# Interface mutations in a minibinder against the nitrite reductase small subunit

The starting design was a helical minibinder of 90 residues, modelled against strands and loops of its target, the nitrite reductase (NAD(P)H) small subunit. All structures and binding effects were computed, not measured.

Target sequence: MNTHVKTPVWIDVGAVTDVPRRGARRVPSPQGDIAIFRTGDGDVFALMDKCPHKGGPLSEGIVHGRAVTCPLHAWNIDLATGEAMGADKGKGCAPVVALRVEDGRLLLSLDGNL

Starting sequence: GIKELVKRIKKFAEKNVGKKLDEKKLEKYLKRKFPSVEDAEEFFENLVKRFEKAYYLEKNGEISESYKINKKIAYNILYRIVKEVEKINQ

Predicted complex (target, then binder):
């Protein structure tokens, strides 16, 4: 019996095309909801779906460029880093979730050490 | 550019929130919050699309709880921008 294994586990959570361009898709997980964003040029990013300010659901925000505007207080969050941008820089960060694209599929790693 | 975007947002906020925004404060807000005018324009177009989708669904009788929630979310974002702009000193 394996009593201890610390390895990244990649989970297929759907097709890239399930995420609308300039939009997002929410994926439930044991660590909380994850937001997967797709930019206008097709790049994808994953953040914990919780704005660092007051916990707004980033997946419901407005995607623009490589950022999302949170629906509660309009903070702009960098999709690549999860960091607040512009006038809110340095005030908080949404944790980045490891994401890979393989054969048009979205793979997430739900290891909290990422 | 930025002047046209400012006028469009001001008009949109007046229509949808009922608040008149000072153009100089709004311009300052946009420059502080967005890395470029192009990014701010993309933001605004996407925000408008959420309002326009709500209008289309109402016109075609397709009102749902999901639609009402999405309209409220878009309104809350616009309302917050209005409040942040009002806080700016000139």
């Amino acid at each position: 019996m394996n009593t201890h294994v610390k390895t990244p586990v990649w989970i297929d959570v759907g097709a890239v095309t399930d995420v609308p361009r300039r939009g997002a898709r929410r994926v439930p997980s044991p660590q909380g909801d994850i937001a997967i964003f797709r930019t206008g040029d097709g790049d994808v990013f994953a953040l914990m779906d919780k704005c660092p300010h007051k916990g707004g659901p980033l997946s419901e925000g407005i995607v623009h460029g490589r950022a999302v505007t949170c629906p509660l207080h309009a903070w702009n969050i960098d999709l690549a880093t999860g960091e607040a941008m512009g006038a809110d820089k340095g005030k908080g960060c949404a944790p980045v979730v490891a994401l890979r694209v393989e054969d048009g599929r979205l793979l997430l790693s739900l290891d909290g050490n990422l | 550019g930025i002047k046209e975007l400012v006028k469009r947002i001001k008009k949109f906020a007046e229509k949808n929130v009922g608040k008149k925004l000072d153009e100089k404060k709004l311009e300052k807000y946009l420059k502080r919050k967005f890395p470029s005018v192009e990014d701010a324009e993309e933001f605004f177009e996407n925000l408008v699309k959420r309002f326009e989708k709500a209008y289309y669904l109402e016109k075609n009788g397709e009102i749902s709880e999901s639609y009402k929630i999405n309209k409220k979310i878009a309104y809350n974002i616009l309302y917050r921008i209005v409040k942040e702009v009002e806080k700016i000193n000139q």

Binder helix 3 lay across target R22 and the stretch from E60 to G65. Helix 4 ran from target E60 towards P71 and H73, while binder K33, in helix 2, formed a salt bridge with target D88. Each step mutated the best binder so far, called the reference.

Step 1. D39L replaced a helix 3 aspartate that hydrogen-bonded to target H64 and the G65 backbone. When it was introduced, predicted binding weakened sharply. The binder could not be placed reliably, plausibly because leucine cannot make those side-chain bonds.

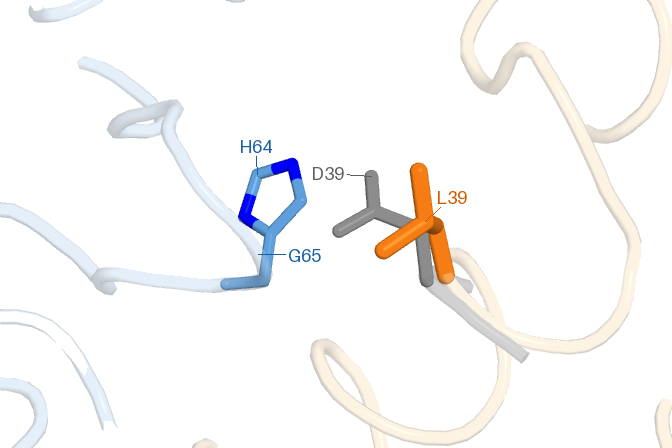
D39L beside target H64 and G65, with the old side chain gray, the new one orange and target residues blue. These views use one predicted model apiece and draw its polar contacts as dashes; the description keeps to bonds found in a majority of the models.

Step 2. E42H changed a helix 3 glutamate that formed a salt bridge with target R22 and contacted H64 and G65, while I77M changed a helix 4 residue resting on target I62 and P71. The pair was notable for greatly impairing modelled binding. No dependable complex emerged. Loss of the charge pair may have contributed, but this step did not separate the mutations.

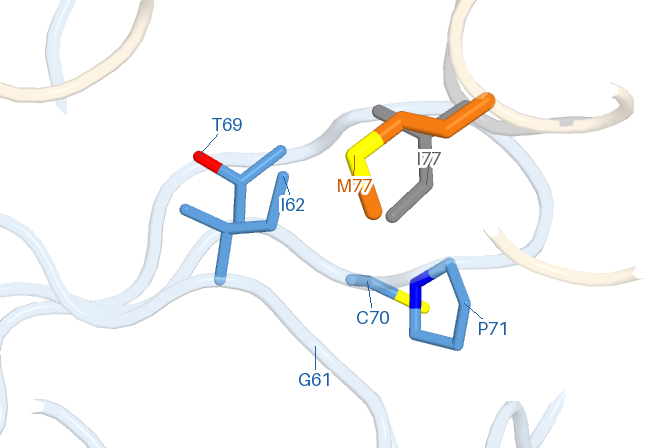
I77M with target I62, T69 and P71.

Step 3. F43W enlarged a helix 3 ring seated against target I62, H64 and T69. With it in place, the binder was predicted to bind more loosely. Tryptophan kept I62 and H64 but lost T69, and hydrogen bonds shifted elsewhere, suggesting that its bulk altered the binder's seating.

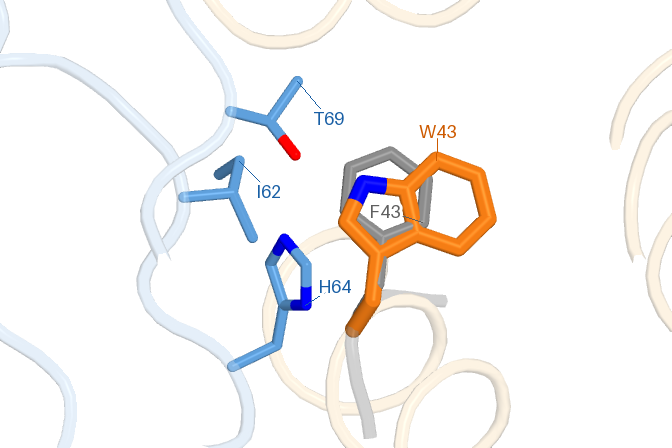
F43W with target I62, H64 and T69.

Step 4. I77M alone replaced the isoleucine lying on target I62 and P71. Predicted affinity went down. Methionine kept both neighbours and added target T69, so the contacts did not explain the loss. Its more flexible chain may cost more to immobilise.

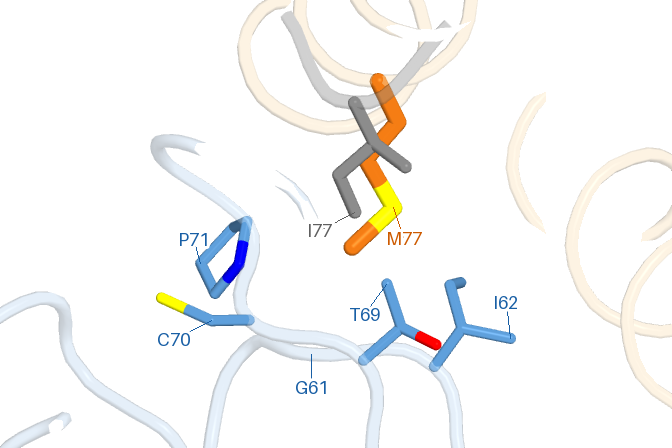
I77M beside target I62, T69 and P71.

Step 5. F43I removed the ring facing target I62, H64 and T69, while N46Q lengthened a helix 3 amide that touched target R22 and hydrogen-bonded to the V63 backbone. Given both, computed binding dropped steeply. The binder's position became uncertain, and neither mutation could be blamed individually.

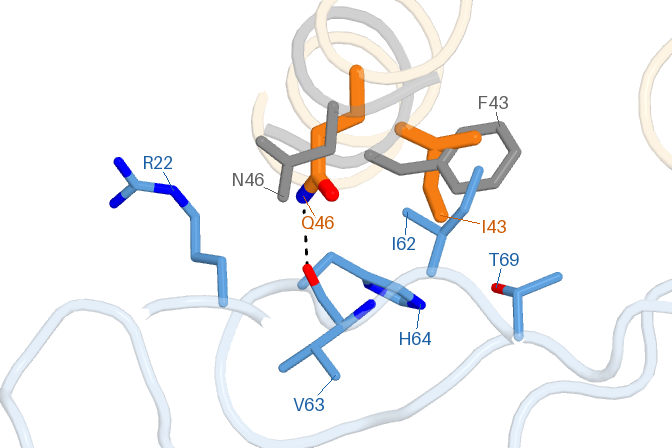
F43I and N46Q with target R22, I62, V63, H64 and T69.

Step 6. I73V and R80Q altered helix 4 residues touching target E60 and H73, respectively. In the model, this variant seemed to bind more strongly than the reference, and replaced it. Both positions kept their partners, while binder V73 gained target P71, binder Q80 gained target A74, and binder I77 reached target T69. Together, the smaller side chains may have let the helix settle closer.

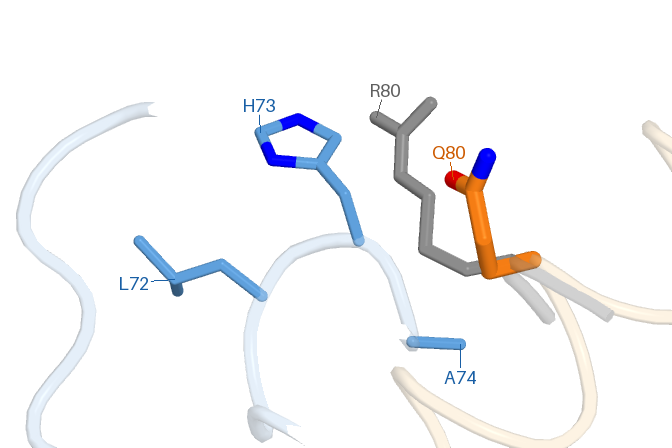
R80Q with target L72, H73 and A74.

Step 7. D39R reversed the charge of the residue bonded to target H64 and G65. On its introduction, predicted binding weakened greatly. Arginine merely rested against G65. Taken with the leucine result, this suggested a need for a short hydrogen-bond acceptor.

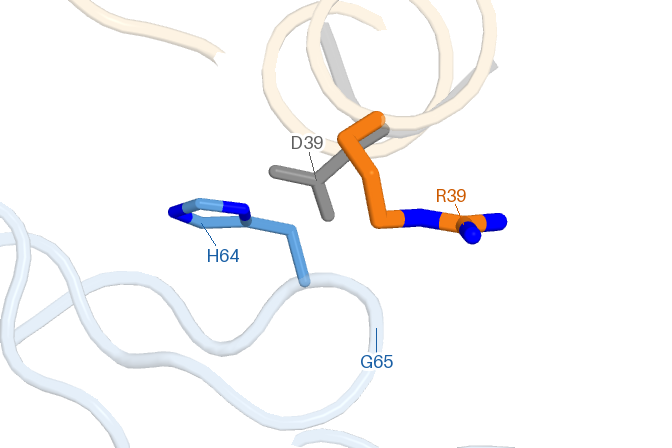
D39R with target H64 and G65.

Step 8. N76L replaced a binder asparagine in helix 4 that grazed target P71. The mutation was of interest for impairing predicted binding. Leucine only brushed target P71 and L72, so the contacts offered little explanation, although it may have left a hydrophobic group exposed.

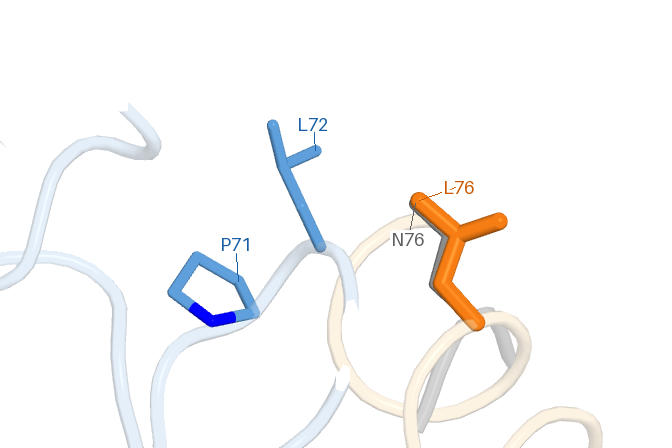
Binder N76L with target P71 and L72.

Step 9. N46S shortened the residue bonded to the target V63 backbone, and I77A trimmed the one covering target I62, T69 and P71. Once both were made, the binder was expected to hold far more loosely. Serine kept the hydrogen bond, whereas alanine scarcely reached I62. Lost hydrophobic packing was the likelier cause, though it was not isolated.

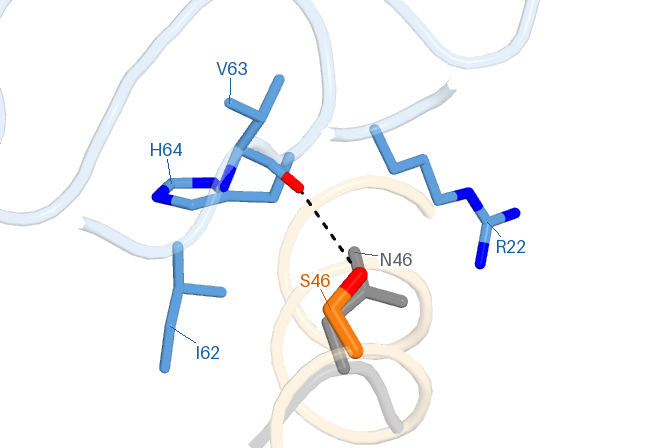
N46S with target R22, I62, V63 and H64.

Step 10. F34H changed a binder loop residue lying against target H64. Predicted affinity went far down. Histidine made only a glancing contact with H64, suggesting that the smaller, more polar ring covered it poorly.

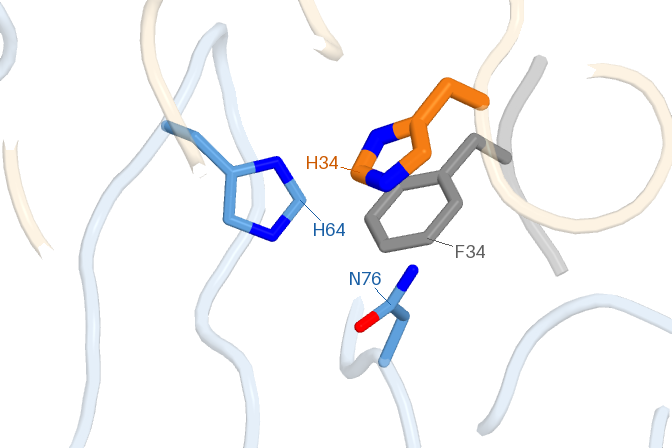
F34H with target residues H64 and N76.

Step 11. F34S removed that same ring from beside target H64, while R50I replaced a helix 3 arginine that hydrogen-bonded to the target backbone at E60 and G61 and leaned on I62. With this pair, modelled binding dropped sharply. No reliable arrangement was found, perhaps because aromatic packing and polar anchoring were removed together.

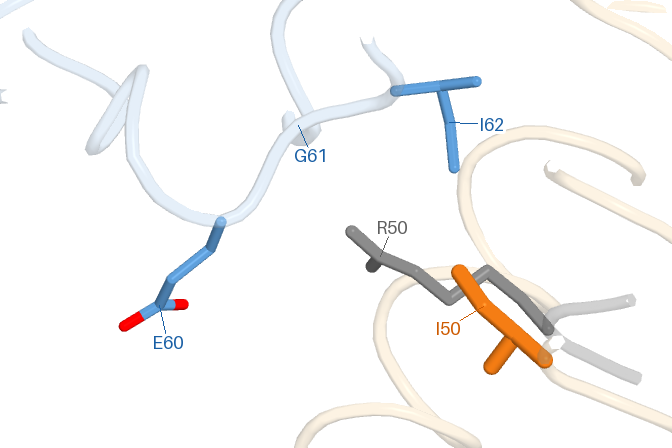
R50I with target E60, G61 and I62.

Step 12. F43T put a small polar residue in place of the ring on target I62, H64 and T69. The variant appeared in prediction to bind far less strongly than the reference. Its placement was unresolved. Considering the tryptophan and isoleucine variants too, phenylalanine probably matched this patch in both size and shape.

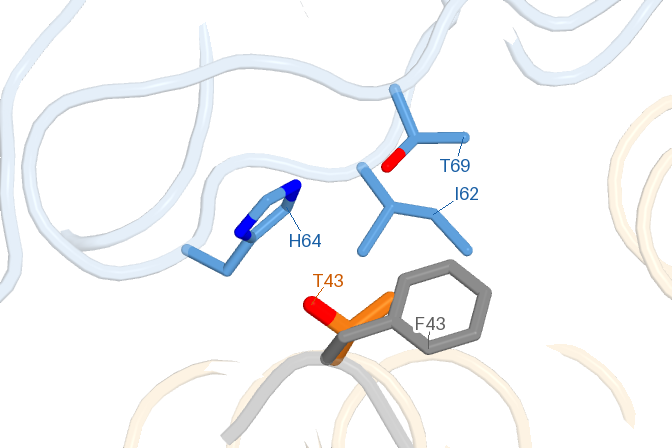
F43T with target I62, H64 and T69.

Step 13. N46Q alone extended the amide bonded to the target V63 backbone. When it was introduced, predicted binding improved, and the variant became the reference. Glutamine gave up that bond but lay against target R22 and I62, and binder L47 regained contact with target I62. The added packing apparently outweighed the lost bond, which also pointed to F43I as the likely liability in step 5.

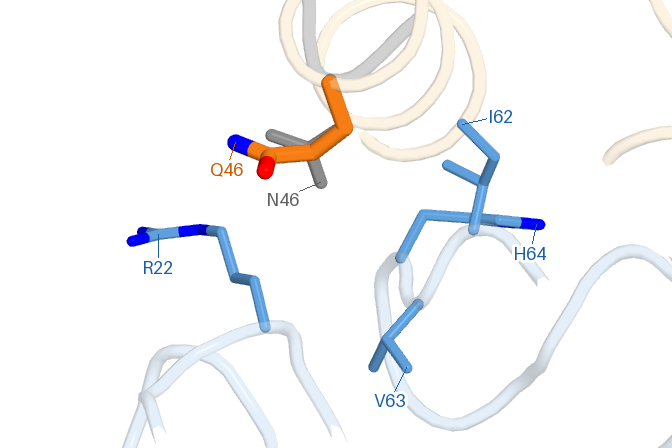
N46Q with target R22, I62, V63 and H64.

Step 14. D22E and N89E changed binder loop residues with no persistent target contact. The pair was instructive in leaving predicted binding about level, and the reference was retained. Neither glutamate engaged the target, which probably explained the indifference, although binder R32 regained a backbone hydrogen bond to target A87.

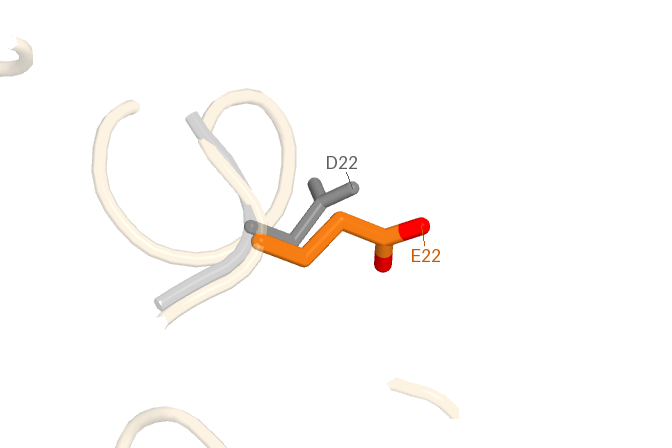
D22E, with no target residue near enough to be drawn.

Step 15. E14L altered a helix 1 residue lacking steady target contact, and R50T replaced the arginine engaging target E60, G61 and I62. With both in place, the modelled binder held more loosely. Binder L14 remained uninvolved, while threonine lost the backbone bonds and only skimmed I62, making R50T the likelier cause.

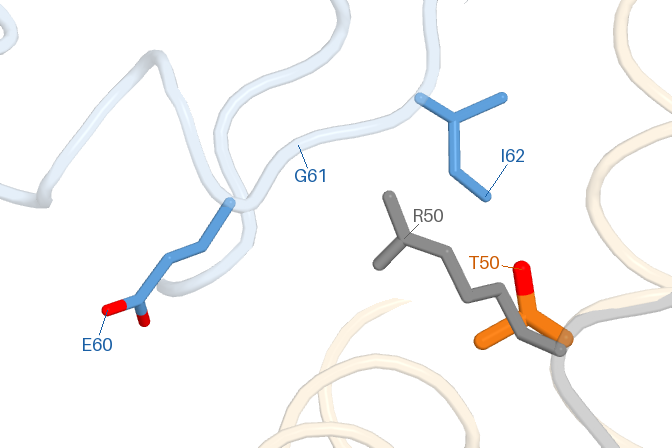
R50T with target E60, G61 and I62.

Step 16. R50T, again removing the arginine at target E60 to I62, was paired with I69T, at a helix 4 position touching target E60. Predicted affinity fell. Binder T69 preserved its contact, but T50 again lacked the hydrogen bonds, suggesting the same weakness.

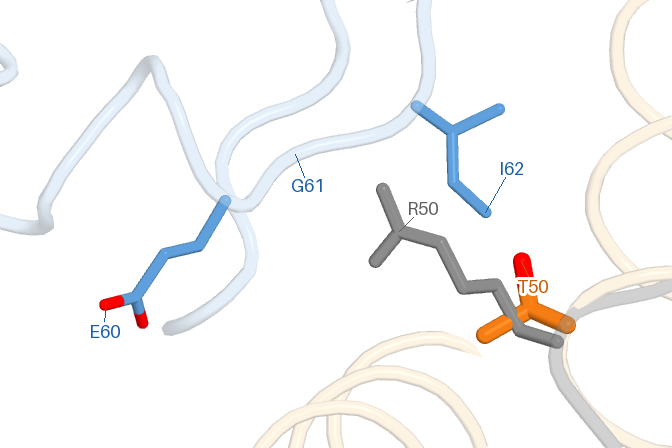
R50T beside target E60, G61 and I62.

Step 17. R50T alone replaced the arginine spanning those target residues. Given this single mutation, computed binding dropped. Only a faint contact with target I62 remained at this position, and a contact between binder P35 and target M85 did not compensate. R50T thus sufficed for a loss, presumably because threonine was too short to reach the target backbone.

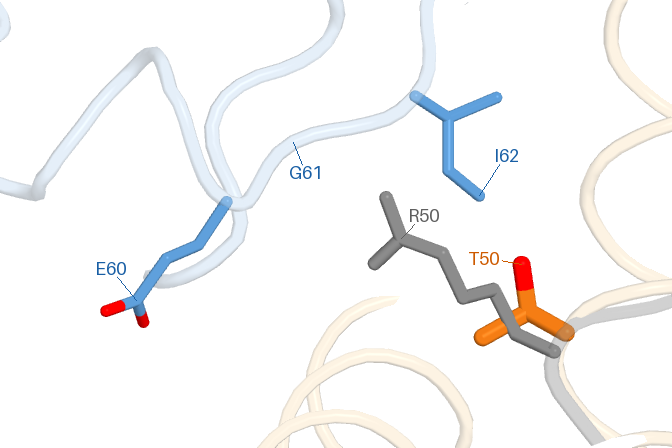
R50T near target E60, G61 and I62.

Step 18. L47V shortened a helix 3 residue resting on target I62. The variant seemed, by prediction, to bind less strongly than the reference. Valine still touched I62, and binder R32 bonded to target A87, so the contacts gave no clear reason. Valine's lower helix propensity may have mattered.

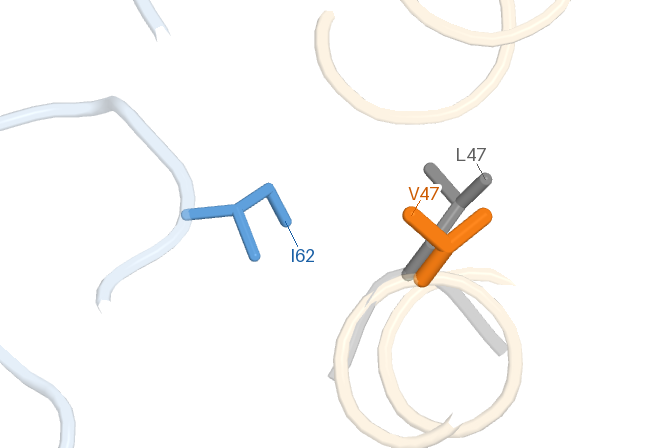
L47V with target I62.

The best design was that of step 13, carrying N46Q, I73V and R80Q. It was predicted to bind far better than the starting design, and its interface was modelled with confidence.

Final sequence: GIKELVKRIKKFAEKNVGKKLDEKKLEKYLKRKFPSVEDAEEFFEQLVKRFEKAYYLEKNGEISESYKINKKVAYNILYQIVKEVEKINQ

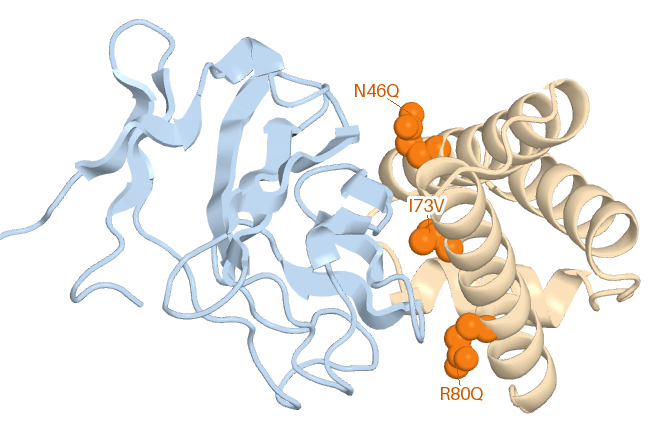
The final complex, with the target pale blue, the binder pale orange and the side chains that differ from the start as orange spheres.

The predictions favored a hydrophobic centre over target I62, T69 and P71, supplied by binder F43, L47 and I77, with binder F34 against target H64. Around it they favored polar groups of suitable reach: a short carboxylate at binder position 39 for target H64 and G65, arginine at 50 for the target backbone at E60 and G61, and probably glutamate at 42 for target R22. The salt bridge from binder K33 persisted but was never tested. Glutamine was preferred at binder position 46, as were valine at 73 and glutamine at 80 when introduced together. The predictions argued against replacing either interface phenylalanine, shortening binder L47 or R50, exchanging I77 for a flexible or very small residue, and putting leucine or arginine at 39 or leucine at 76.